# Mutating a minibinder against the Doc toxin

The target is the bacterial toxin Doc (death on curing protein): MTVEPRFISWDDALVIHEDSLLNYGGRIGLPHPGHLESALDAPRNLYLYECHEDDDRPAIALLAAAYWVHLALAHAFADGNKRVGFSSAVLFLYTNGYELEIDPDEAYDLGIAVAEREIDRGRLAKRLEPSLTALED

The starting binder is: MIDLDVIRKGLLLLFREDFGPEGLRKLRRLIRRRMPDASEEEIERLFRRVLRQFRRYREILAKFDDTPD

Backbone model:
């Protein structure tokens, strides 16, 4: 990538988590704030040290997948971690000019596979990439 | 031209306010404020685009069983 992406902040994740509790229930709380910090750092670190993609689409897909996987598995919040992971990936994509056009049943299956550690961020990224649509097309 | 900052802020607003009448009014106000030279047609088009995307993601989120993690 030739332009630094816009990353998801701590405050963004908290807004997303609050929404998850209001709409879907669950226990309030952030028992492991260090896990949240580490999960939010992972996509930035991936961008800085591991991502060597010239094209924006595959790079954006990988970073979105990193948000999804790391937040869903961090167990930073008491509840809503799967939803925070997915919603943060969606927000990241929109923030960087992409829409995720994916069948709801497929998105659910991917979310379960992430939570059960059956798909890693690299494979998730390859699955997401064809579902990305540039917002300015 | 789509203003990506407007889309981001619109989604965050809907995450906080949901689709209630006040949330929808706030979203239109946000778009008008950030795009003061846009026609009403352009404002309505972007408003509908943000709402469509949020509805799609609500449908996906409703499928997850997150109450026990």
């Amino acid at each position: 990538m030739t332009v630094e992406p816009r990353f998801i902040s701590w405050d963004d994740a908290l807004v997303i988590h609050e929404d998850s509790l209001l709409n879907y229930g669950g226990r309030i709380g952030l028992p492991h704030p260090g896990h949240l910090e580490s999960a939010l750092d992972a996509p930035r670190n991936l961008y800085l040290y591991e991502c060597h993609e010239d094209d924006d689409r595959p790079a954006i897909a990988l970073l979105a997948a990193a948000y999804w996987v790391h937040l869903a598995l961090a167990h930073a919040f008491a509840d809503g971690n799967k939803r925070v992971g997915f919603s943060s990936a969606v927000l990241f994509l929109y923030t960087n000019g992409y829409e995720l056009e994916i069948d709801p049943d497929e998105a659910y299956d991917l979310g379960i596979a992430v939570a059960e550690r059956e798909i890693d961020r690299g494979r998730l990224a390859k699955r997401l990439e064809p579902s990305l649509t540039a917002l300015e097309d | 031209m789509i203003d990506l900052d407007v889309i981001r802020k619109g989604l965050l607003l809907l995450f906080r306010e949901d689709f209630g009448p006040e949330g929808l009014r706030k979203l239109r106000r946000l778009i008008r404020r950030r795009m003061p030279d846009a026609s009403e047609e352009e404002i309505e088009r972007l408003f509908r685009r943000v709402l469509r995307q949020f509805r799609r993601y609500r449908e996906i989120l409703a499928k997850f069983d997150d109450t026990p993690d």

All structures and binding effects described here are model predictions, not experimental findings.

## 1. What happens with lysine in place of the binder's Arg8 and tryptophan in place of its Ile60?

The pair is computed to be strongly favorable, and this candidate becomes the incumbent, the design on which further mutations are made. Trp60 keeps isoleucine's contacts with target Phe86, Pro104 and Ala107, adds Val90, Leu100 and Ile102, and hydrogen-bonds to the Ile102 backbone. Lys8 retains the salt bridge to target Asp12 and gains a hydrogen bond to the Phe7 backbone. The larger ring plausibly fills a hydrophobic patch better, though either mutation could carry the gain.

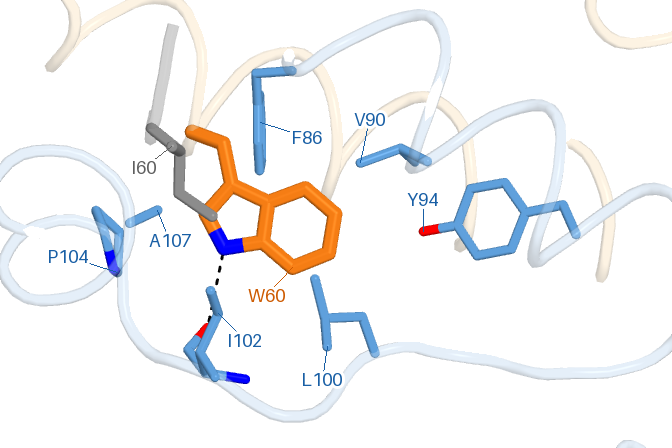
Tryptophan (orange) in place of Ile60 (gray), with target residues in blue, including Phe86, Val90, Leu100 and Ile102. Here and below, any dashes link polar atoms that lie close in one sampled model; only those that persist from model to model count as bonds in the text.

## 2. How does tryptophan fare in place of both Arg56 and Asp66?

This candidate is computed to be strongly unfavorable. Trp56 reaches target Val90, Leu100 and Ile102, where arginine only grazed Tyr94. Trp66 still meets target Arg83 but gives up aspartate's salt bridge to Lys82 and hydrogen bond to the Gly80 backbone. Those losses may matter, or Trp56 may crowd a patch that binder Trp60 already occupies.

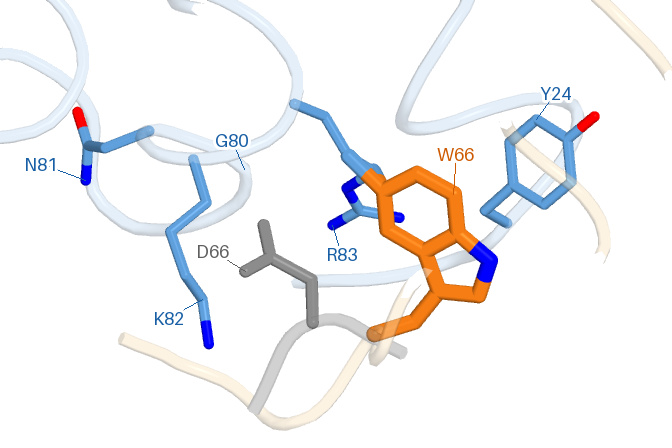
Tryptophan in place of Asp66, with target Gly80, Lys82 and Arg83.

## 3. What about valine in place of Leu11 and glycine in place of Asp69?

The effect is computed to be about neutral, so the incumbent stays. The shorter Val11 keeps target Leu91 but no longer reaches Tyr94. Asp69 had no steady partner, and glycine only brushes target Asp79. Binder Lys8 and Leu12 both pick up target Leu91, which may offset the loss.

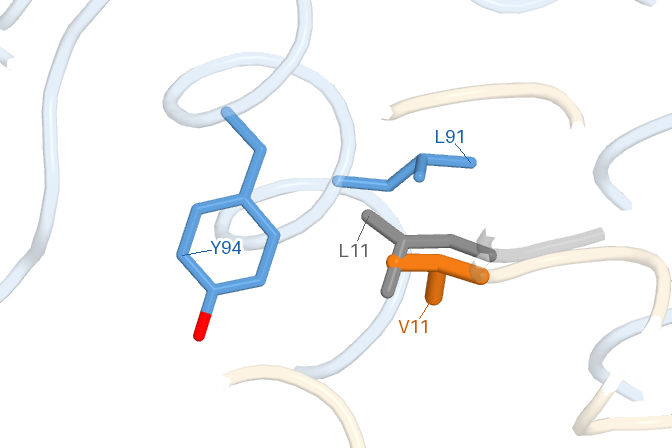
Valine in place of Leu11, with target Leu91 and Tyr94.

## 4. What comes of arginine in place of Leu4 and histidine in place of Arg49?

Together they are computed to be strongly unfavorable. In the binder's first helix, Leu4 rests against target Arg6, Thr95, Asn96 and Gly97. Arginine loses the Arg6 contact, perhaps through charge repulsion. In the third helix, His49 only skims the target's tail, where Arg49 lay against Leu135 and hydrogen-bonded to the Glu136 backbone.

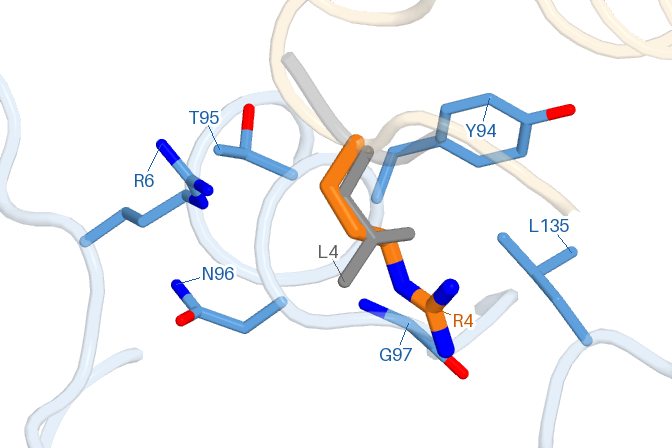
Arginine in place of Leu4, with target Arg6, Thr95, Asn96 and Gly97.

## 5. How do phenylalanine in place of Leu4 and methionine in place of Leu11 compare?

They are computed to be unfavorable relative to the incumbent. Met11 touches target Leu91 and Tyr94 just as leucine did, while Phe4 trades target Arg6 and Asn96 for Leu135. Binder Lys8 also loses its hydrogen bond to target Phe7, so the bulky ring may be nudging the first helix.

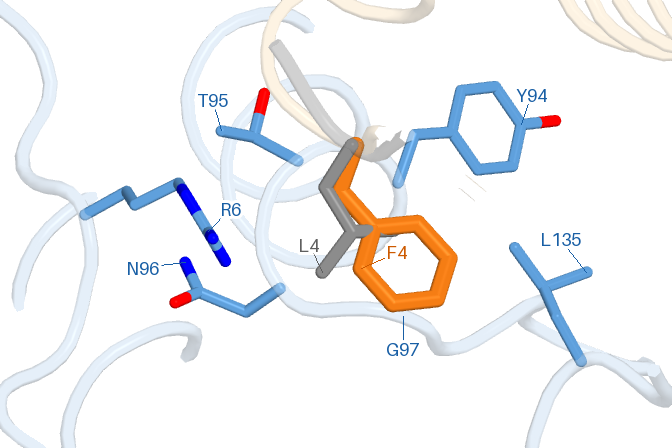
Phenylalanine in place of Leu4, with target Arg6, Thr95, Asn96 and Leu135.

## 6. What follows from glutamine in place of Leu4 and arginine in place of Glu59?

The result is computed to be unfavorable. Gln4 keeps only target Arg6, letting go of Thr95, Asn96 and Gly97. Binder position 59 hardly reaches target Pro104 with either charge, which makes the lost leucine the likelier cause. A new salt bridge from binder Asp69 to target Lys82 does not rescue the candidate.

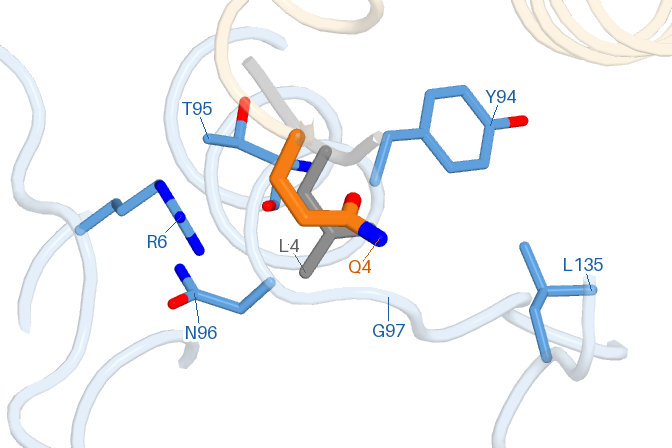
Glutamine in place of Leu4, with target Arg6, Thr95, Asn96 and Gly97.

## 7. What if the binder has tyrosine in place of Phe64 and glutamate in place of Asp65?

This is computed to make little difference, and neither mutation is kept. Tyr64 preserves the ring's contacts with target Lys82, Arg83, Phe86, Ala107, Tyr108 and Gly111, adding a hydrogen bond to the Ala107 backbone. Glu65 loses only a faint touch on target Tyr108. The site appears to accept either aromatic ring.

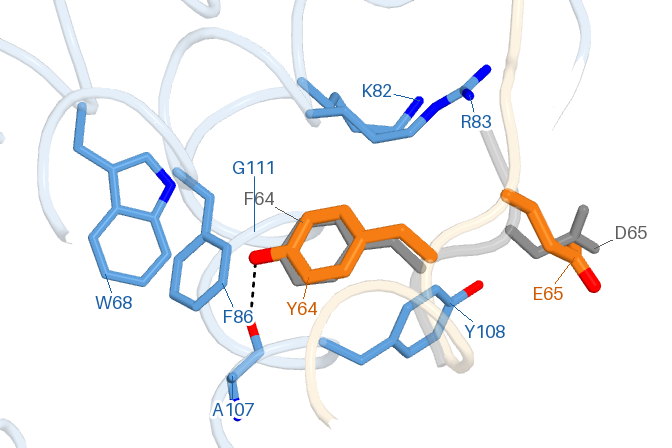
Tyrosine in place of Phe64 and glutamate in place of Asp65, with target Arg83, Phe86, Ala107 and Tyr108.

## 8. How about phenylalanine in place of Asp66 and leucine in place of Asp69?

The exchange is computed to be roughly neutral, leaving the incumbent in place. Phe66 swaps aspartate's polar bonds to target Gly80 and Lys82 for packing against Lys82, Gly111 and Ile112, possibly an even trade. Leu69, like the aspartate before it, finds no lasting partner. The salt bridge from binder position 66 therefore looks dispensable.

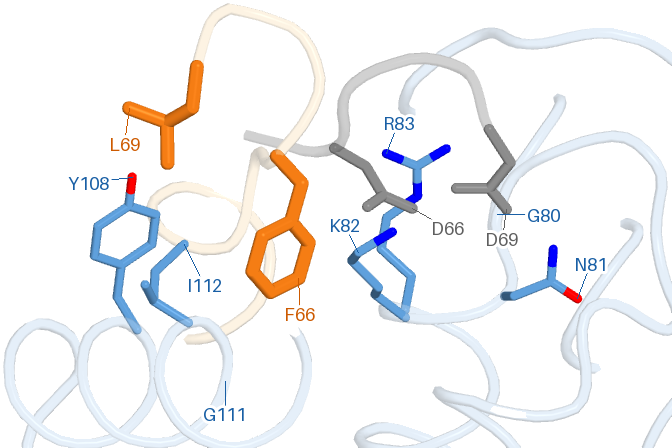
Phenylalanine in place of Asp66 and leucine in place of Asp69, with target Lys82, Gly111 and Ile112.

## 9. What do tyrosine in place of Phe15 and glutamate in place of Arg16 do?

These first-helix mutations are computed to be unfavorable. Tyr15 retains phenylalanine's contacts with target Val15, Ile16 and Asp19, but Glu16 nearly loses arginine's hold on target Val15. Binder Leu12 also parts from target Asp12. An added acid may be unwelcome near a target helix that carries Asp12 and Asp19.

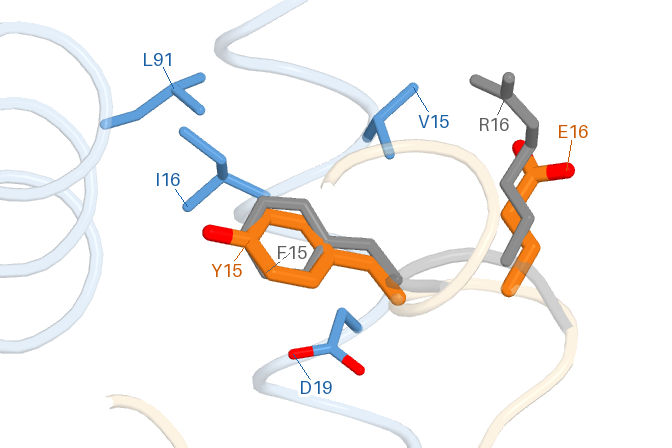
Tyrosine in place of Phe15 and glutamate in place of Arg16, with target Val15, Ile16 and Asp19.

## 10. What happens when phenylalanine in place of Leu4 comes with serine in place of Tyr57?

The combination is computed to be unfavorable. Tyr57 hydrogen-bonded to target Asp19 and Ser87, whereas the small serine only grazes Val90, probably lacking the reach. Phe4 again gains target Leu135 and loses Asn96. Binder Phe15 also slips off target Val15 and Ile16, so the disturbance spreads beyond the mutated sites.

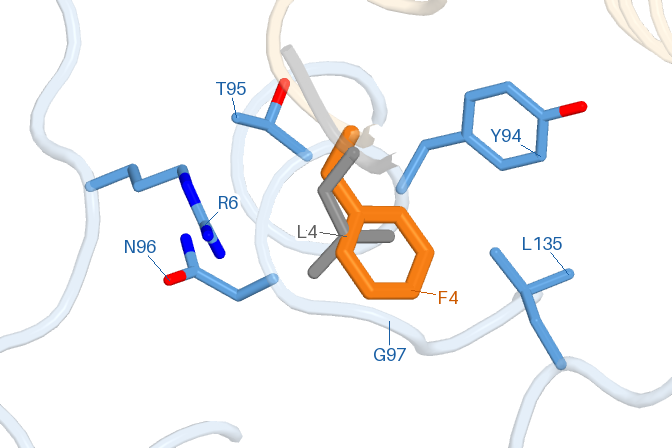
Phenylalanine in place of Leu4, with target Arg6, Asn96, Gly97 and Leu135.

## 11. How does the binder respond to alanine in place of Leu12 and tyrosine in place of Arg49?

The change is computed to be strongly unfavorable. Leu12 lay against target Asp12 and Val15, and alanine holds neither. Tyr49 stays on target Leu135 but lacks arginine's hydrogen bond to the Glu136 backbone. Trimming Leu12 may leave a gap beneath the first helix, though its share of the cost is unknown.

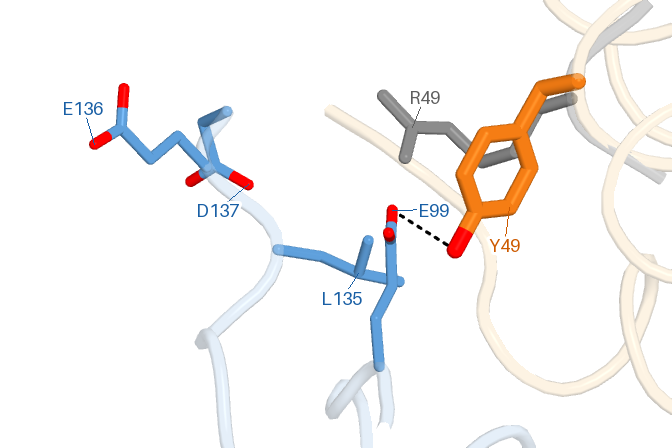
Tyrosine in place of Arg49, with target Glu99, Leu135, Glu136 and Asp137.

## 12. What about serine in place of Ala62 and asparagine in place of Asp69?

This candidate is computed to be favorable and becomes the incumbent. The mutated residues' own contacts hardly explain why: Ser62 brushes target Tyr24 as alanine did, and Asn69 goes from no steady contact to skimming target Asn81 and Lys82. Elsewhere, binder Leu12 gains target Leu91. Binder Tyr57 exchanges its hydrogen bonds to target Asp19 and Ser87 for one to the Ser87 backbone, and now touches Val90.

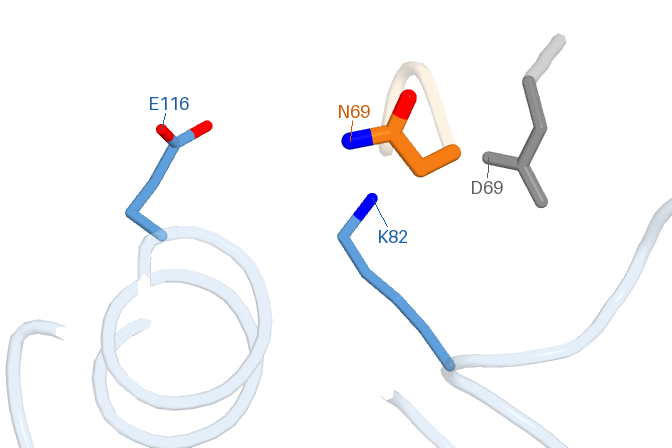
Asparagine in place of Asp69, with the old binder laid onto the new pose and target Lys82 and Glu116 shown.

## 13. What comes of threonine in place of Ser39 and phenylalanine in place of Thr67?

These loop mutations are computed to be unfavorable. Binder position 39 has no steady target contact either way. Phe67 spreads over target Lys82, Tyr108, Gly111 and Ile112, where threonine scarcely met Lys82. However, binder Leu12 and Tyr57 lose their new contacts with target Leu91 and Val90, suggesting that the local gain is paid for elsewhere.

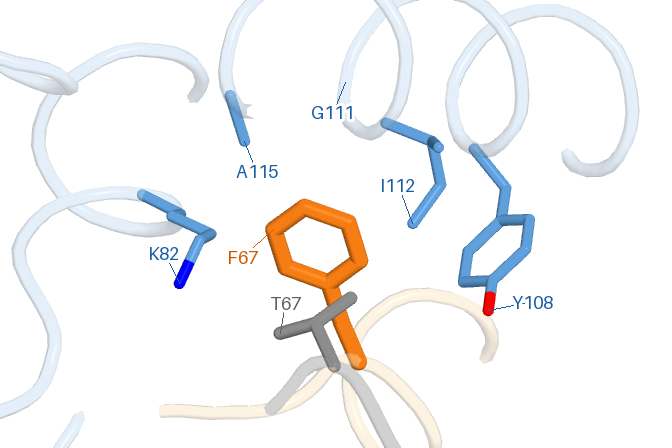
Phenylalanine in place of Thr67, with target Lys82, Tyr108, Gly111 and Ile112.

## 14. How do asparagine in place of Lys8 and glutamate in place of Asn69 fare?

Their joint effect is computed to be unfavorable. Asn8 hydrogen-bonds to target Thr95 but forfeits lysine's salt bridge to Asp12, bond to the Phe7 backbone and contact with Leu91. Glu69 engages target Asp79, Asn81 and the Lys82 backbone more fully than asparagine did. Losing the long, positive side chain at binder position 8 plausibly outweighs that gain.

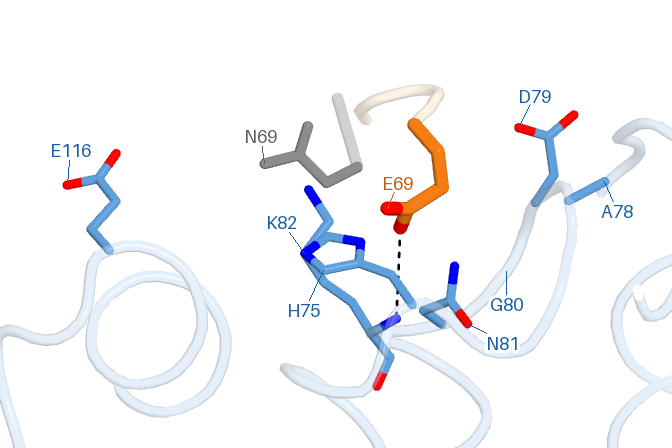
Glutamate in place of Asn69, with target Asp79, Asn81 and Lys82.

## 15. What if the binder has leucine in place of Ile2 and alanine in place of Leu12?

The pair is computed to be strongly unfavorable, and no reliable bound arrangement emerges, so new contacts cannot be read. In the incumbent, Ile2 lies along target Leu135, Glu136 and Asp137, while Leu12 meets target Asp12, Val15 and Leu91. Both candidates with Ala12 fall far behind, which points to a need for bulk there without proving it.

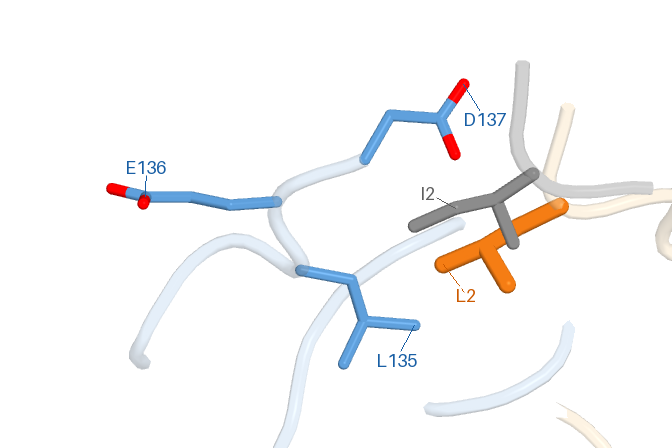
Leucine in place of Ile2, with the candidate laid onto the earlier design's pose beside target Leu135, Glu136 and Asp137.

## 16. What follows from tryptophan in place of Arg58 and lysine in place of Leu61?

This third-helix change is computed to be strongly unfavorable. Trp58 gives up arginine's salt bridge to target Asp19 and finds no steady replacement. Lys61 forms its own bridge to that aspartate but leaves leucine's site against target Tyr24, Arg83 and Phe86. Replacing the charge pair apparently cannot make up for the vacated, partly aromatic patch.

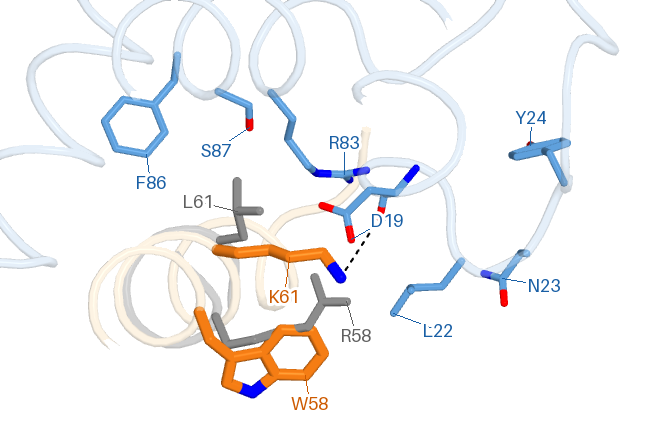
Lysine in place of Leu61 and tryptophan in place of Arg58, with target Asp19, Tyr24, Arg83 and Phe86.

## 17. What do methionine in place of Phe64 and tryptophan in place of Asp65 do?

They are computed to be unfavorable. Met64 keeps target Phe86, Ala107 and Tyr108 but loses Lys82, Arg83 and Gly111. Trp65 settles against target Lys82, Arg83 and Phe86, where aspartate only brushed Arg83. A flexible chain at binder position 64 may fill the site less well than a flat ring, even with a larger neighbor.

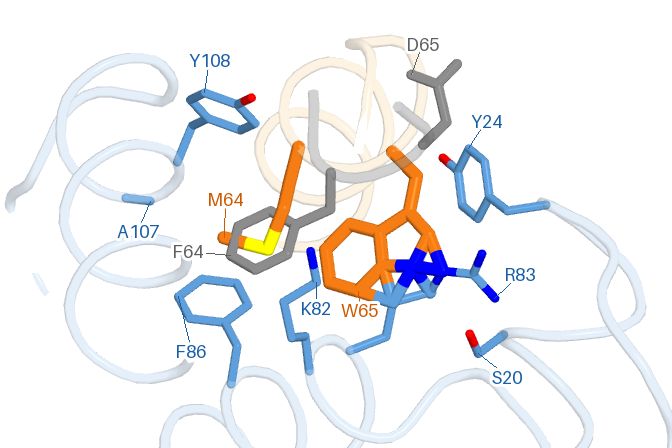
Methionine in place of Phe64 and tryptophan in place of Asp65, with target Lys82, Arg83, Phe86 and Tyr108.

## 18. How about histidine in place of Leu11 and isoleucine in place of Arg49?

The result is computed to be favorable, and both mutations pass into the incumbent. His11 keeps leucine's contacts with target Leu91 and Tyr94. Ile49 trades a hydrogen bond to the target's Glu136 backbone for nonpolar contact with Leu135. Binder Ile7 and Gln53 also gain interactions with target Tyr94, and Gln53 with target Glu99. A closer fit around that tyrosine may explain the gain, though neither mutation is tested alone.

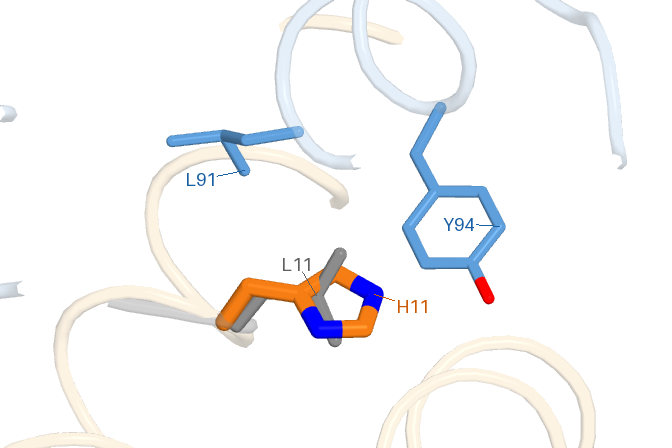
Histidine in place of Leu11, with target Leu91 and Tyr94.

## 19. What happens with aspartate in place of Ile7 and isoleucine in place of Arg52?

This candidate is computed to be strongly unfavorable and cannot be placed on the target with confidence. In the incumbent, Ile7 leans on target Tyr94 and Arg52 forms a salt bridge with target Glu99. The mutations put a charge at a hydrophobic contact and remove one from a charge pair, and either could plausibly unsettle the complex.

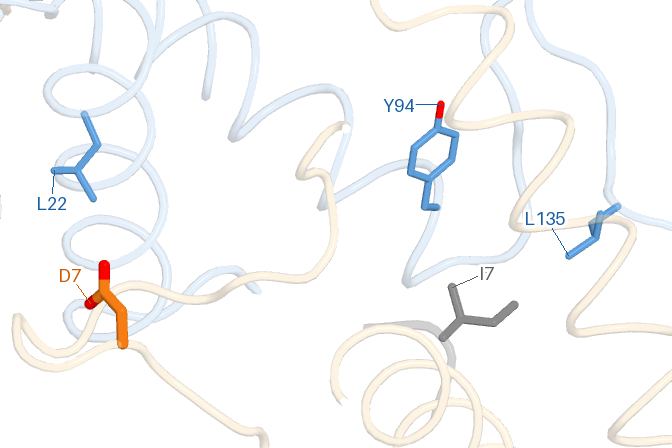
Aspartate in place of Ile7, with the candidate laid onto the earlier design's pose and target Leu22, Tyr94 and Leu135 shown.

## What Doc wants from a binder

The best design overall is: MIDLDVIKKGHLLLFREDFGPEGLRKLRRLIRRRMPDASEEEIERLFRIVLRQFRRYREWLSKFDDTPN

It carries Lys8, His11, Ile49, Trp60, Ser62 and Asn69. Together these mutations are computed to be strongly favorable relative to the start, and the interface is predicted with confidence.

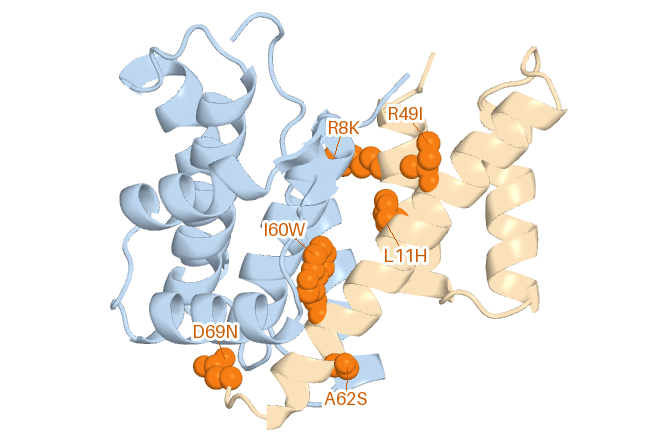
The final complex, with the target pale blue, the binder pale orange and side chains that differ from the start as orange spheres.

The predictions favor a third binder helix with large hydrophobic side chains around target Phe86 and Val90. That means tryptophan at 60, which also hydrogen-bonds to the target backbone, tyrosine at 57, leucine at 61, and phenylalanine or tyrosine at 64. Charge pairs border this core, with binder Arg52, Arg58, Lys63 and Asp65 meeting target Glu99, Asp19, Asp105 and Arg83, respectively. Earlier in the helix, Gln53 engages target Tyr94 and Glu99, and Ile49 covers target Leu135.

On the binder's first helix, the predictions favor leucine at 4 and 12, a nonpolar residue at 7, and a long, positive side chain at 8 facing target Asp12. Binder Phe15 and Arg16 cover the adjoining surface, while position 11 appears more tolerant.

The predictions argue against shrinking binder Leu12 or Tyr57, replacing Leu4, or putting charge at 7 or 61. Extra aromatic bulk at binder positions 56 and 65 to 67 makes new contacts without a predicted benefit, so each mutation is best judged across the whole interface. Because every candidate changes two residues, these single-position preferences remain inferences.